Side-chain choices for a minibinder against an Hpt domain

How does a small protein grip a surface where greasy, flexible methionines lie among polar and charged side chains? It has to cover the nonpolar atoms without stranding polar groups away from water or a partner. That is the problem posed by this largely helical site on an Hpt domain-containing protein from Sphingobacterium.

The target sequence is: MNTYNIIDADIIQSNMMNNTEVIKQMISMFLGQGKEDFKALQKLVENKDFAGIKSKAHHIKPTMEYIGASSLRYQFQELENLVTSGAAYTALKSHFTIMERDFKEAMEELEDYASTLS

The starting 65-residue minibinder is: MSEETRQLISLLKKAIRLMEAGEGKPSPVFAGFIRSHYAPIVRKHGVNPEALRLFLKFERLYKAM

All structures and binding outcomes here are computed predictions, and none has been checked by experiment. Each candidate makes its substitutions in the best design so far, which meets the target through its first two helices and the loop between them.

Suppose Phe33→Val is introduced into the binder's second helix, where the ring rests against target Met26, Met29, Phe30 and Tyr66. What happens to binding? It is predicted to weaken, and Phe33 stays. The candidate has no reliable bound arrangement to inspect, but valine is probably too short to fill the space among these large side chains.

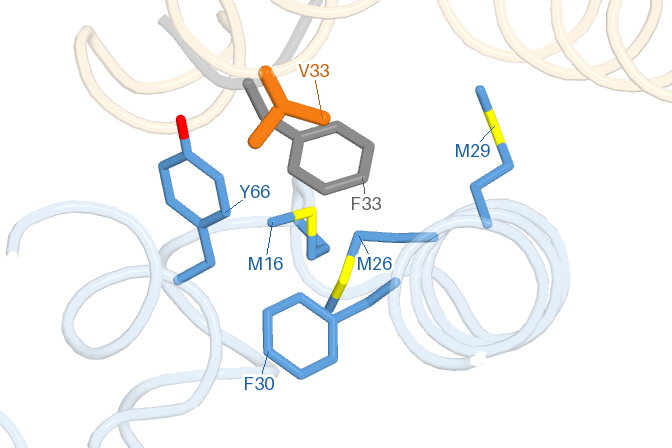
Phe33→Val is shown with the old side chain gray, the new one orange, and target Met16, Met26, Met29, Phe30 and Tyr66 blue. Throughout, dashed lines are the polar contacts of just the one model drawn; a bond that most other predictions lack is treated as absent in the text.

Phe30→Leu + Ser36→Arg alters the same helix, where Phe30 touches target Met16, Met17 and Val22, and Ser36 hydrogen-bonds to target Tyr66. Is this candidate a poorer binder? No, it is predicted to be far better, and both substitutions are kept. Leu30 retains the same partners, while Arg36 hydrogen-bonds to the side chain and backbone of target His59 and lies against that residue, Thr63 and Tyr66. Arginine's reach is a plausible source of the gain, although leucine may also fit better.

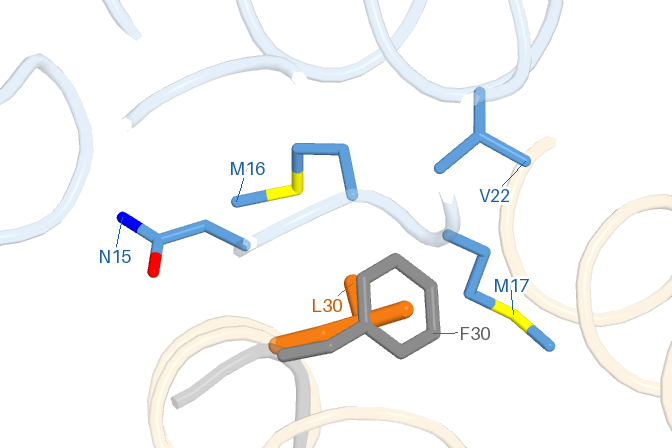
Phe30→Leu is shown beside target Asn15, Met16, Met17 and Val22.

Binder Lys14, in the first helix, leans on target Glu21 and Val22, while His37, in the second, meets target Met29. Does Lys14→Glu + His37→Gln reduce affinity? Yes, predicted affinity falls, and the pair is set aside. Both new residues keep those contacts, and Glu14 adds a hydrogen bond to target Asn19, but binder Ser10 loses its bond to target Gln25. These small shifts do not clearly explain the decline.

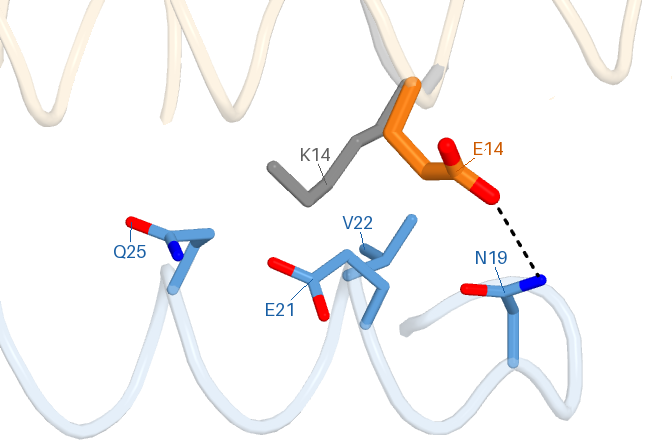
Lys14→Glu is shown with target Asn19, Glu21, Val22 and Gln25.

Ala15, in the binder's first helix, only grazes target Met17 and Val22, and Glu23, in its loop, has no lasting contact. Is binding worse or better with Ala15→Val + Glu23→Lys? Much better, by prediction, and this becomes the best design so far. Val15 settles against target Val22, while Lys23 just brushes target Met17. Valine may fill a small nonpolar gap, though the charge reversal in the loop could also contribute.

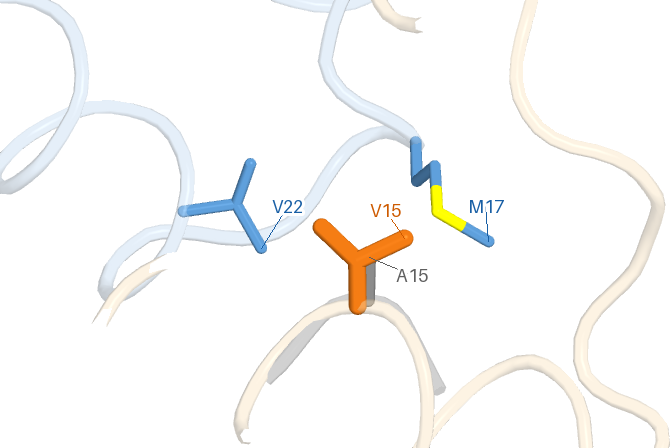
Ala15→Val appears next to target Met17 and Val22.

Suppose the binder takes Lys14→Asn + Phe33→Trp, where Lys14 now touches target Glu21 and Phe33 meets target Met26, Met29 and Tyr66. How does binding respond? It is expected to weaken greatly, so neither is kept. Asn14 moves to a hydrogen bond with target Gln25, and Trp33 keeps the old ring's partners and adds target Phe30. Binder Leu11 loses touch with target Gln25. The bulkier ring may disturb the fit, but its effect cannot be separated from asparagine's.

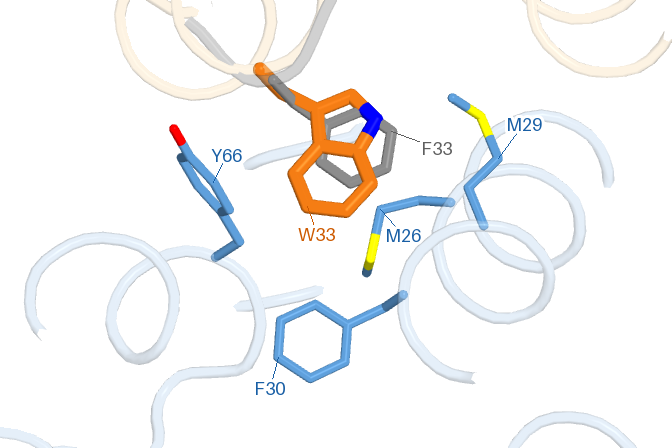
Phe33→Trp is drawn among target Met26, Met29, Phe30 and Tyr66.

Pro26→Gln + Gly32→Arg replaces a loop proline resting on target Met17 and a second-helix glycine that hardly reaches target Tyr66. Is the result a poorer binder? Yes, far poorer in the prediction, and it is dropped. Arg32 forms a salt bridge with target Glu65, but Gln26 makes no stable contact, and binder Ser27 stops nestling against target Asn15. Proline's rigid ring may be what holds this loop against the target.

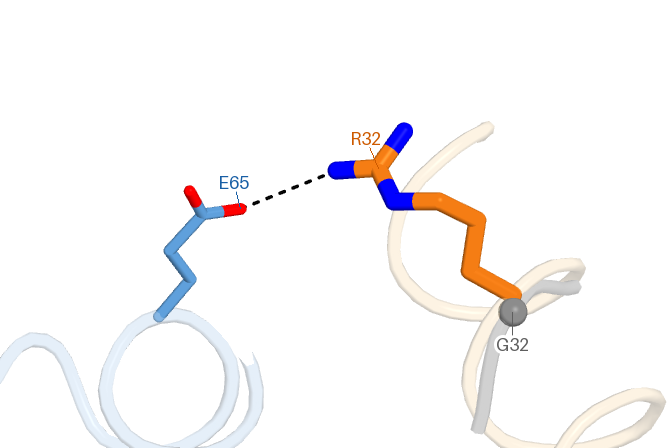
Gly32→Arg is shown with target Glu65.

Leu11, in the binder's first helix, lies against target Gln25 and Met29, while binder Arg36 engages target His59, Thr63 and Tyr66. Does Leu11→Phe + Arg36→Ala lower affinity? Yes, computed affinity decreases, so both old residues stay. Phe11 additionally reaches target Val22 and Met26, but Ala36 only skims target Tyr66, and binder Leu8 and Leu30 each lose some packing. The missing arginine hydrogen bonds are a likely cost, and the larger ring may also displace its neighbours.

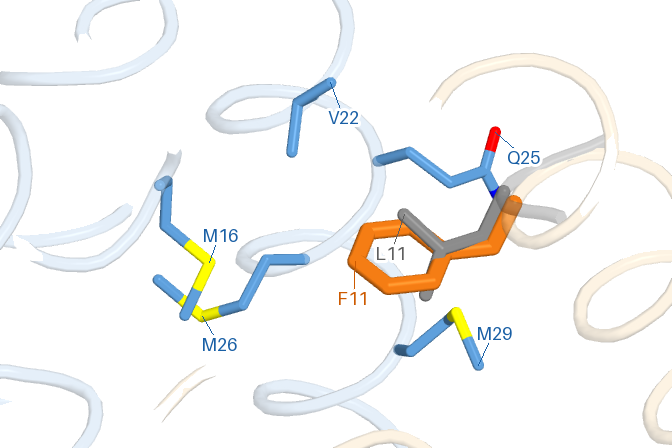
Leu11→Phe is shown among target Met16, Val22, Gln25, Met26 and Met29.

Pro26→Thr + Phe33→Asp changes the proline on target Met17 and the ring among target Met26, Met29 and Tyr66. Is binding worse or better? It is predicted to be far worse, and the candidate is discarded. No dependable placement on the target emerges. Burying a charged aspartate among nonpolar side chains is probably costly, and losing the proline may add to the damage.

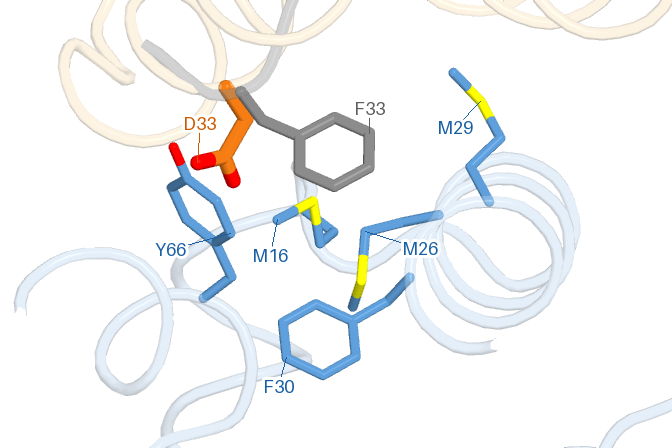
Phe33→Asp is laid onto the earlier design's pose beside target Met16, Met26, Met29, Phe30 and Tyr66.

Suppose Pro40→Ile is made in the binder's second helix, where the proline has no consistent contact with the target. What becomes of binding? It is predicted to improve, and Ile40 is carried forward. It sits against target Gln33, which also gains a hydrogen bond from binder Lys44. Isoleucine supplies both a larger nonpolar surface and the backbone amide hydrogen that proline lacks, so better packing and a more regular helix may each help.

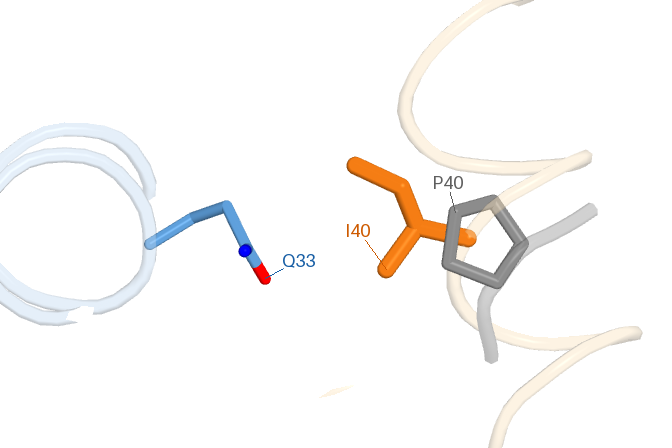
Pro40→Ile appears beside target Gln33.

Lys25→Gln removes a charge from a loop residue that only brushes target Met17. Does this make a poorer binder than the best design so far? No, the two are predicted to be equivalent, and Lys25 stays. Glutamine makes the same glancing contact, which suggests that neither side chain contributes much to the interface.

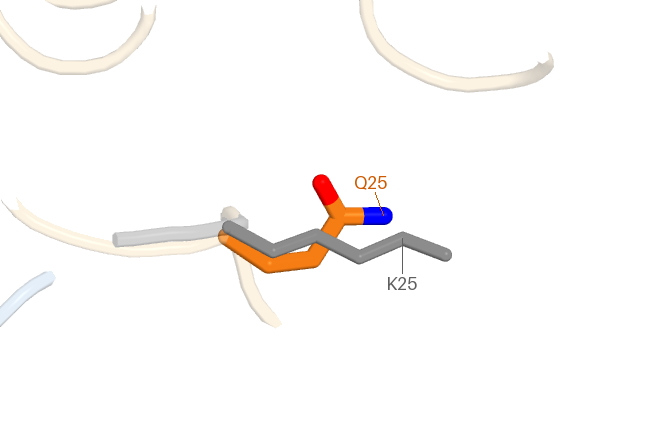
Lys25→Gln is shown with no target residue close enough to be drawn.

Binder Pro26 rests on target Met17, and binder Ile40 on target Gln33. Does Pro26→Tyr + Ile40→Glu reduce affinity? Yes, modelled affinity drops, and neither substitution is adopted. Tyr26 finds no lasting partner, Glu40 scarcely reaches target Gln33, and binder Leu30 parts from target Val22. Although binder Val15 picks up target Met17, the lost packing probably outweighs that gain, and either substitution could be responsible.

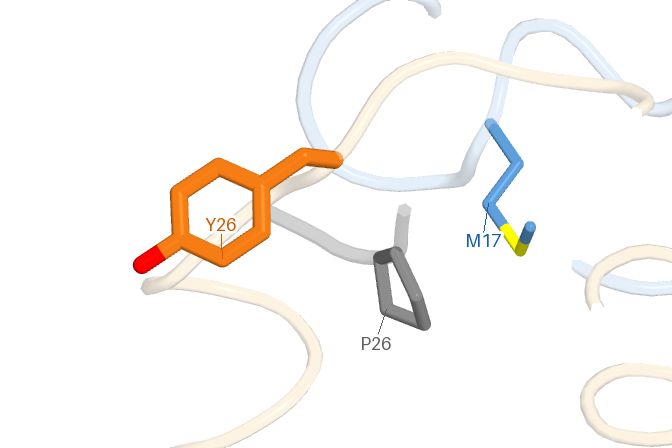
Pro26→Tyr is drawn with target Met17.

Lys14→Met + Phe33→Arg replaces the lysine beside target Glu21 and the ring against target Met26, Met29 and Tyr66. Does binding come out worse or better? Far worse, according to the prediction, so the pair is rejected. The bound arrangement is too uncertain for contacts to be read. Arginine has length, but its charge probably suits this nonpolar patch no better than aspartate's does. The methionine's share is unknown.

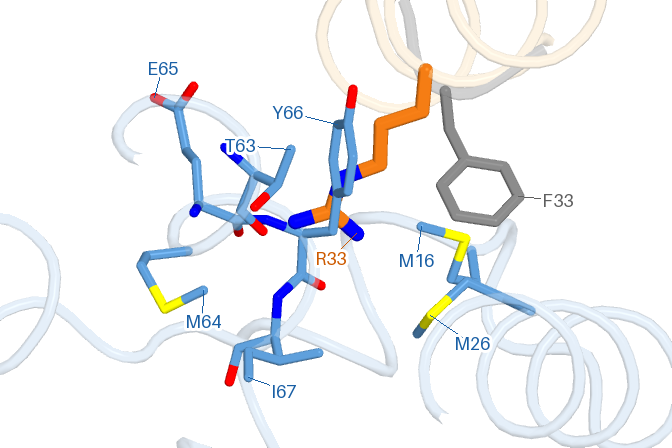
Phe33→Arg is laid onto the earlier design's pose near target residues including Met16, Met26, Thr63 and Tyr66.

Suppose the first helix receives Leu8→Tyr + Ser10→Ala, where Leu8 touches target Met29 and Ser10 hydrogen-bonds to target Gln25. What happens to binding? Little change is expected, and the best design so far stands. Tyr8 still covers target Met29, while Ala10 gives up the hydrogen bond. That bond may be worth little in competition with water, unless the two substitutions offset each other.

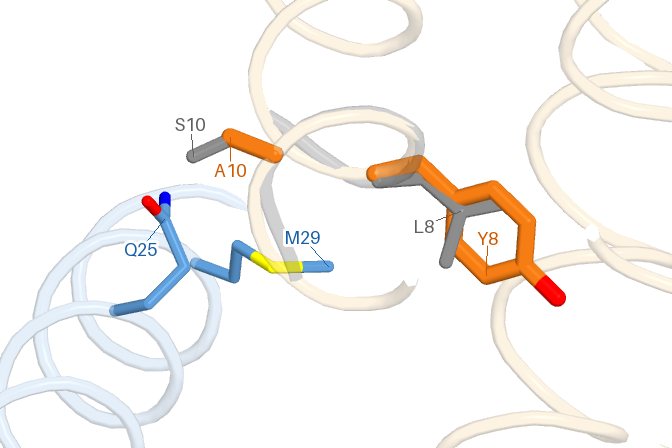
Leu8→Tyr + Ser10→Ala is shown with target Gln25 and Met29.

Binder Leu30 contacts target Met16, Met17 and Val22, and binder Arg36 bonds to target His59 while lying along Thr63 and Tyr66. Is the Leu30→Ile + Arg36→Phe candidate a poorer binder? Yes, it is computed to be much poorer and is not kept. Ile30 trades target Val22 for Asn15. Phe36 touches target His59 and Thr63 but cannot supply arginine's hydrogen bonds. Either loss may matter, and a new backbone hydrogen bond between binder Gly32 and target Tyr66 apparently fails to compensate.

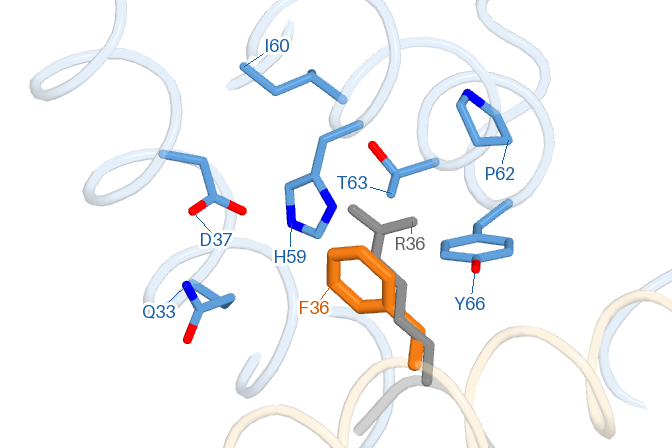
Arg36→Phe appears with target residues including His59, Pro62, Thr63 and Tyr66.

Lys14→Glu, this time alone, reverses the charge of the side chain touching target Glu21. Does it reduce affinity? No, predicted affinity holds steady, and Lys14 is retained. Glu14 lies against target Glu21 and Val22, and binder Leu11 also reaches that valine. Charge here seems unimportant, which points to His37→Gln, or the combination, as the cause of the earlier decline, although the surrounding design has since changed.

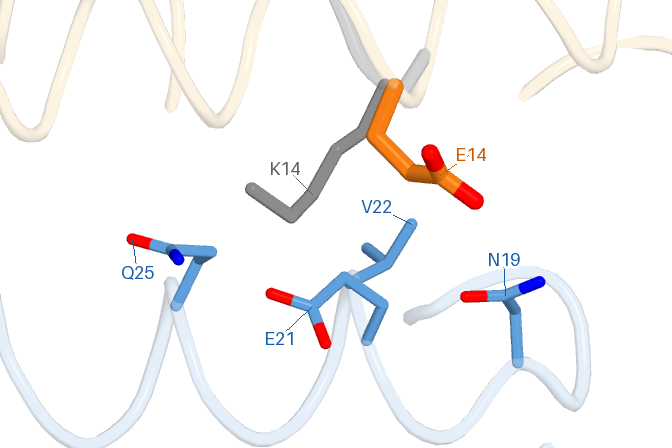
Lys14→Glu is drawn beside target Asn19, Glu21, Val22 and Gln25.

Gln7, in the binder's first helix, hydrogen-bonds to target Ser28 and leans on Met29. Is binding worse or better with Gln7→Glu? Neither, as the prediction is essentially unchanged, so Gln7 stays. Glu7 preserves both contacts and adds a hydrogen bond to target Gln25. The cost of drawing a charged group partly out of water may cancel that benefit.

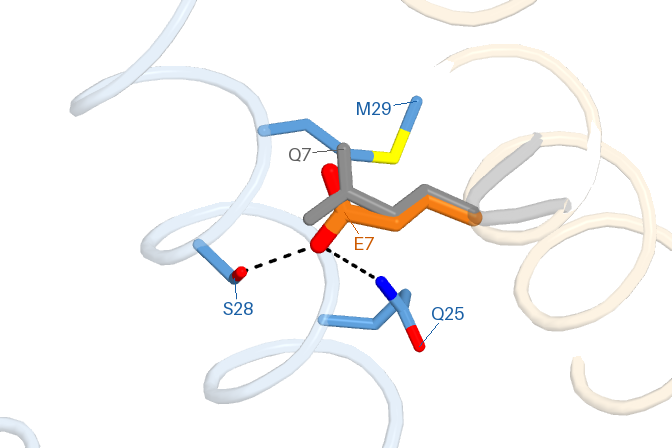
Gln7→Glu is shown with target Gln25, Ser28 and Met29.

Suppose Gln7→Glu + Gly32→Arg is introduced, replacing the glutamine on target Ser28 and Met29 and the glycine at the edge of target Tyr66. How does binding fare? It is expected to stay about the same, and the pair is not adopted. Glu7 again bonds to target Gln25 and Ser28, and Arg32 again forms a salt bridge with target Glu65. Since arginine seems tolerated here, Pro26→Gln is the likelier cause of the large loss when those two were paired.

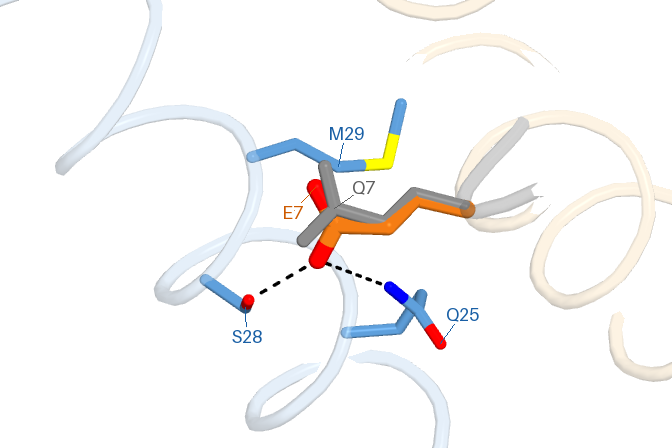
Gln7→Glu appears next to target Gln25, Ser28 and Met29.

The best design overall carries Ala15→Val + Glu23→Lys + Phe30→Leu + Ser36→Arg + Pro40→Ile. It is predicted to bind far better than the starting design, and its interface is modelled with confidence.

Its sequence is: MSEETRQLISLLKKVIRLMEAGKGKPSPVLAGFIRRHYAIIVRKHGVNPEALRLFLKFERLYKAM

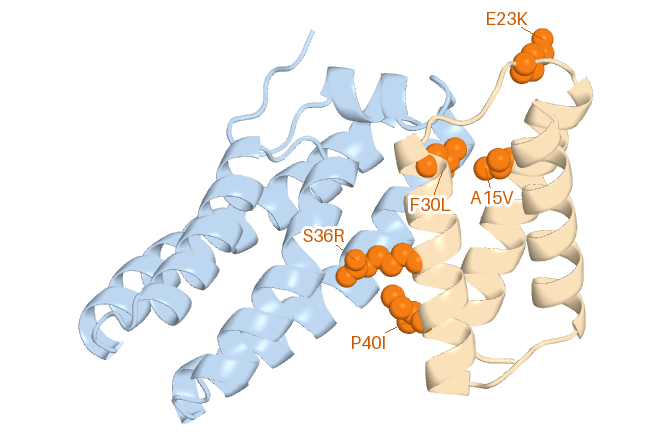
The whole final complex is shown with the target pale blue, the binder pale orange, and the side chains that differ from the start as orange spheres.

Against this target, the predictions favor a closely fitted nonpolar centre. Binder Phe33 sits among target Met26, Met29 and Tyr66, with binder Leu11 also covering Met29. Binder Val15, Pro26 and Leu30 share the patch formed by target Met16, Met17 and Val22. Farther along the second helix, the predictions favor a long hydrogen-bond donor, Arg36, reaching target His59, and a nonpolar Ile40 against target Gln33. Only Phe33 and Ile40 are supported by single substitutions, so the other preferences are inferred from pairs.

The predictions argue against small, charged or oversized replacements for binder Phe33, against giving up Pro26 or Arg36, and more tentatively against glutamine in place of His37. Binder positions 7, 8, 10, 14, 25 and 32 each accept at least one alternative, but the extra hydrogen bond at position 7 and the salt bridge at position 32 bring no predicted gain in affinity.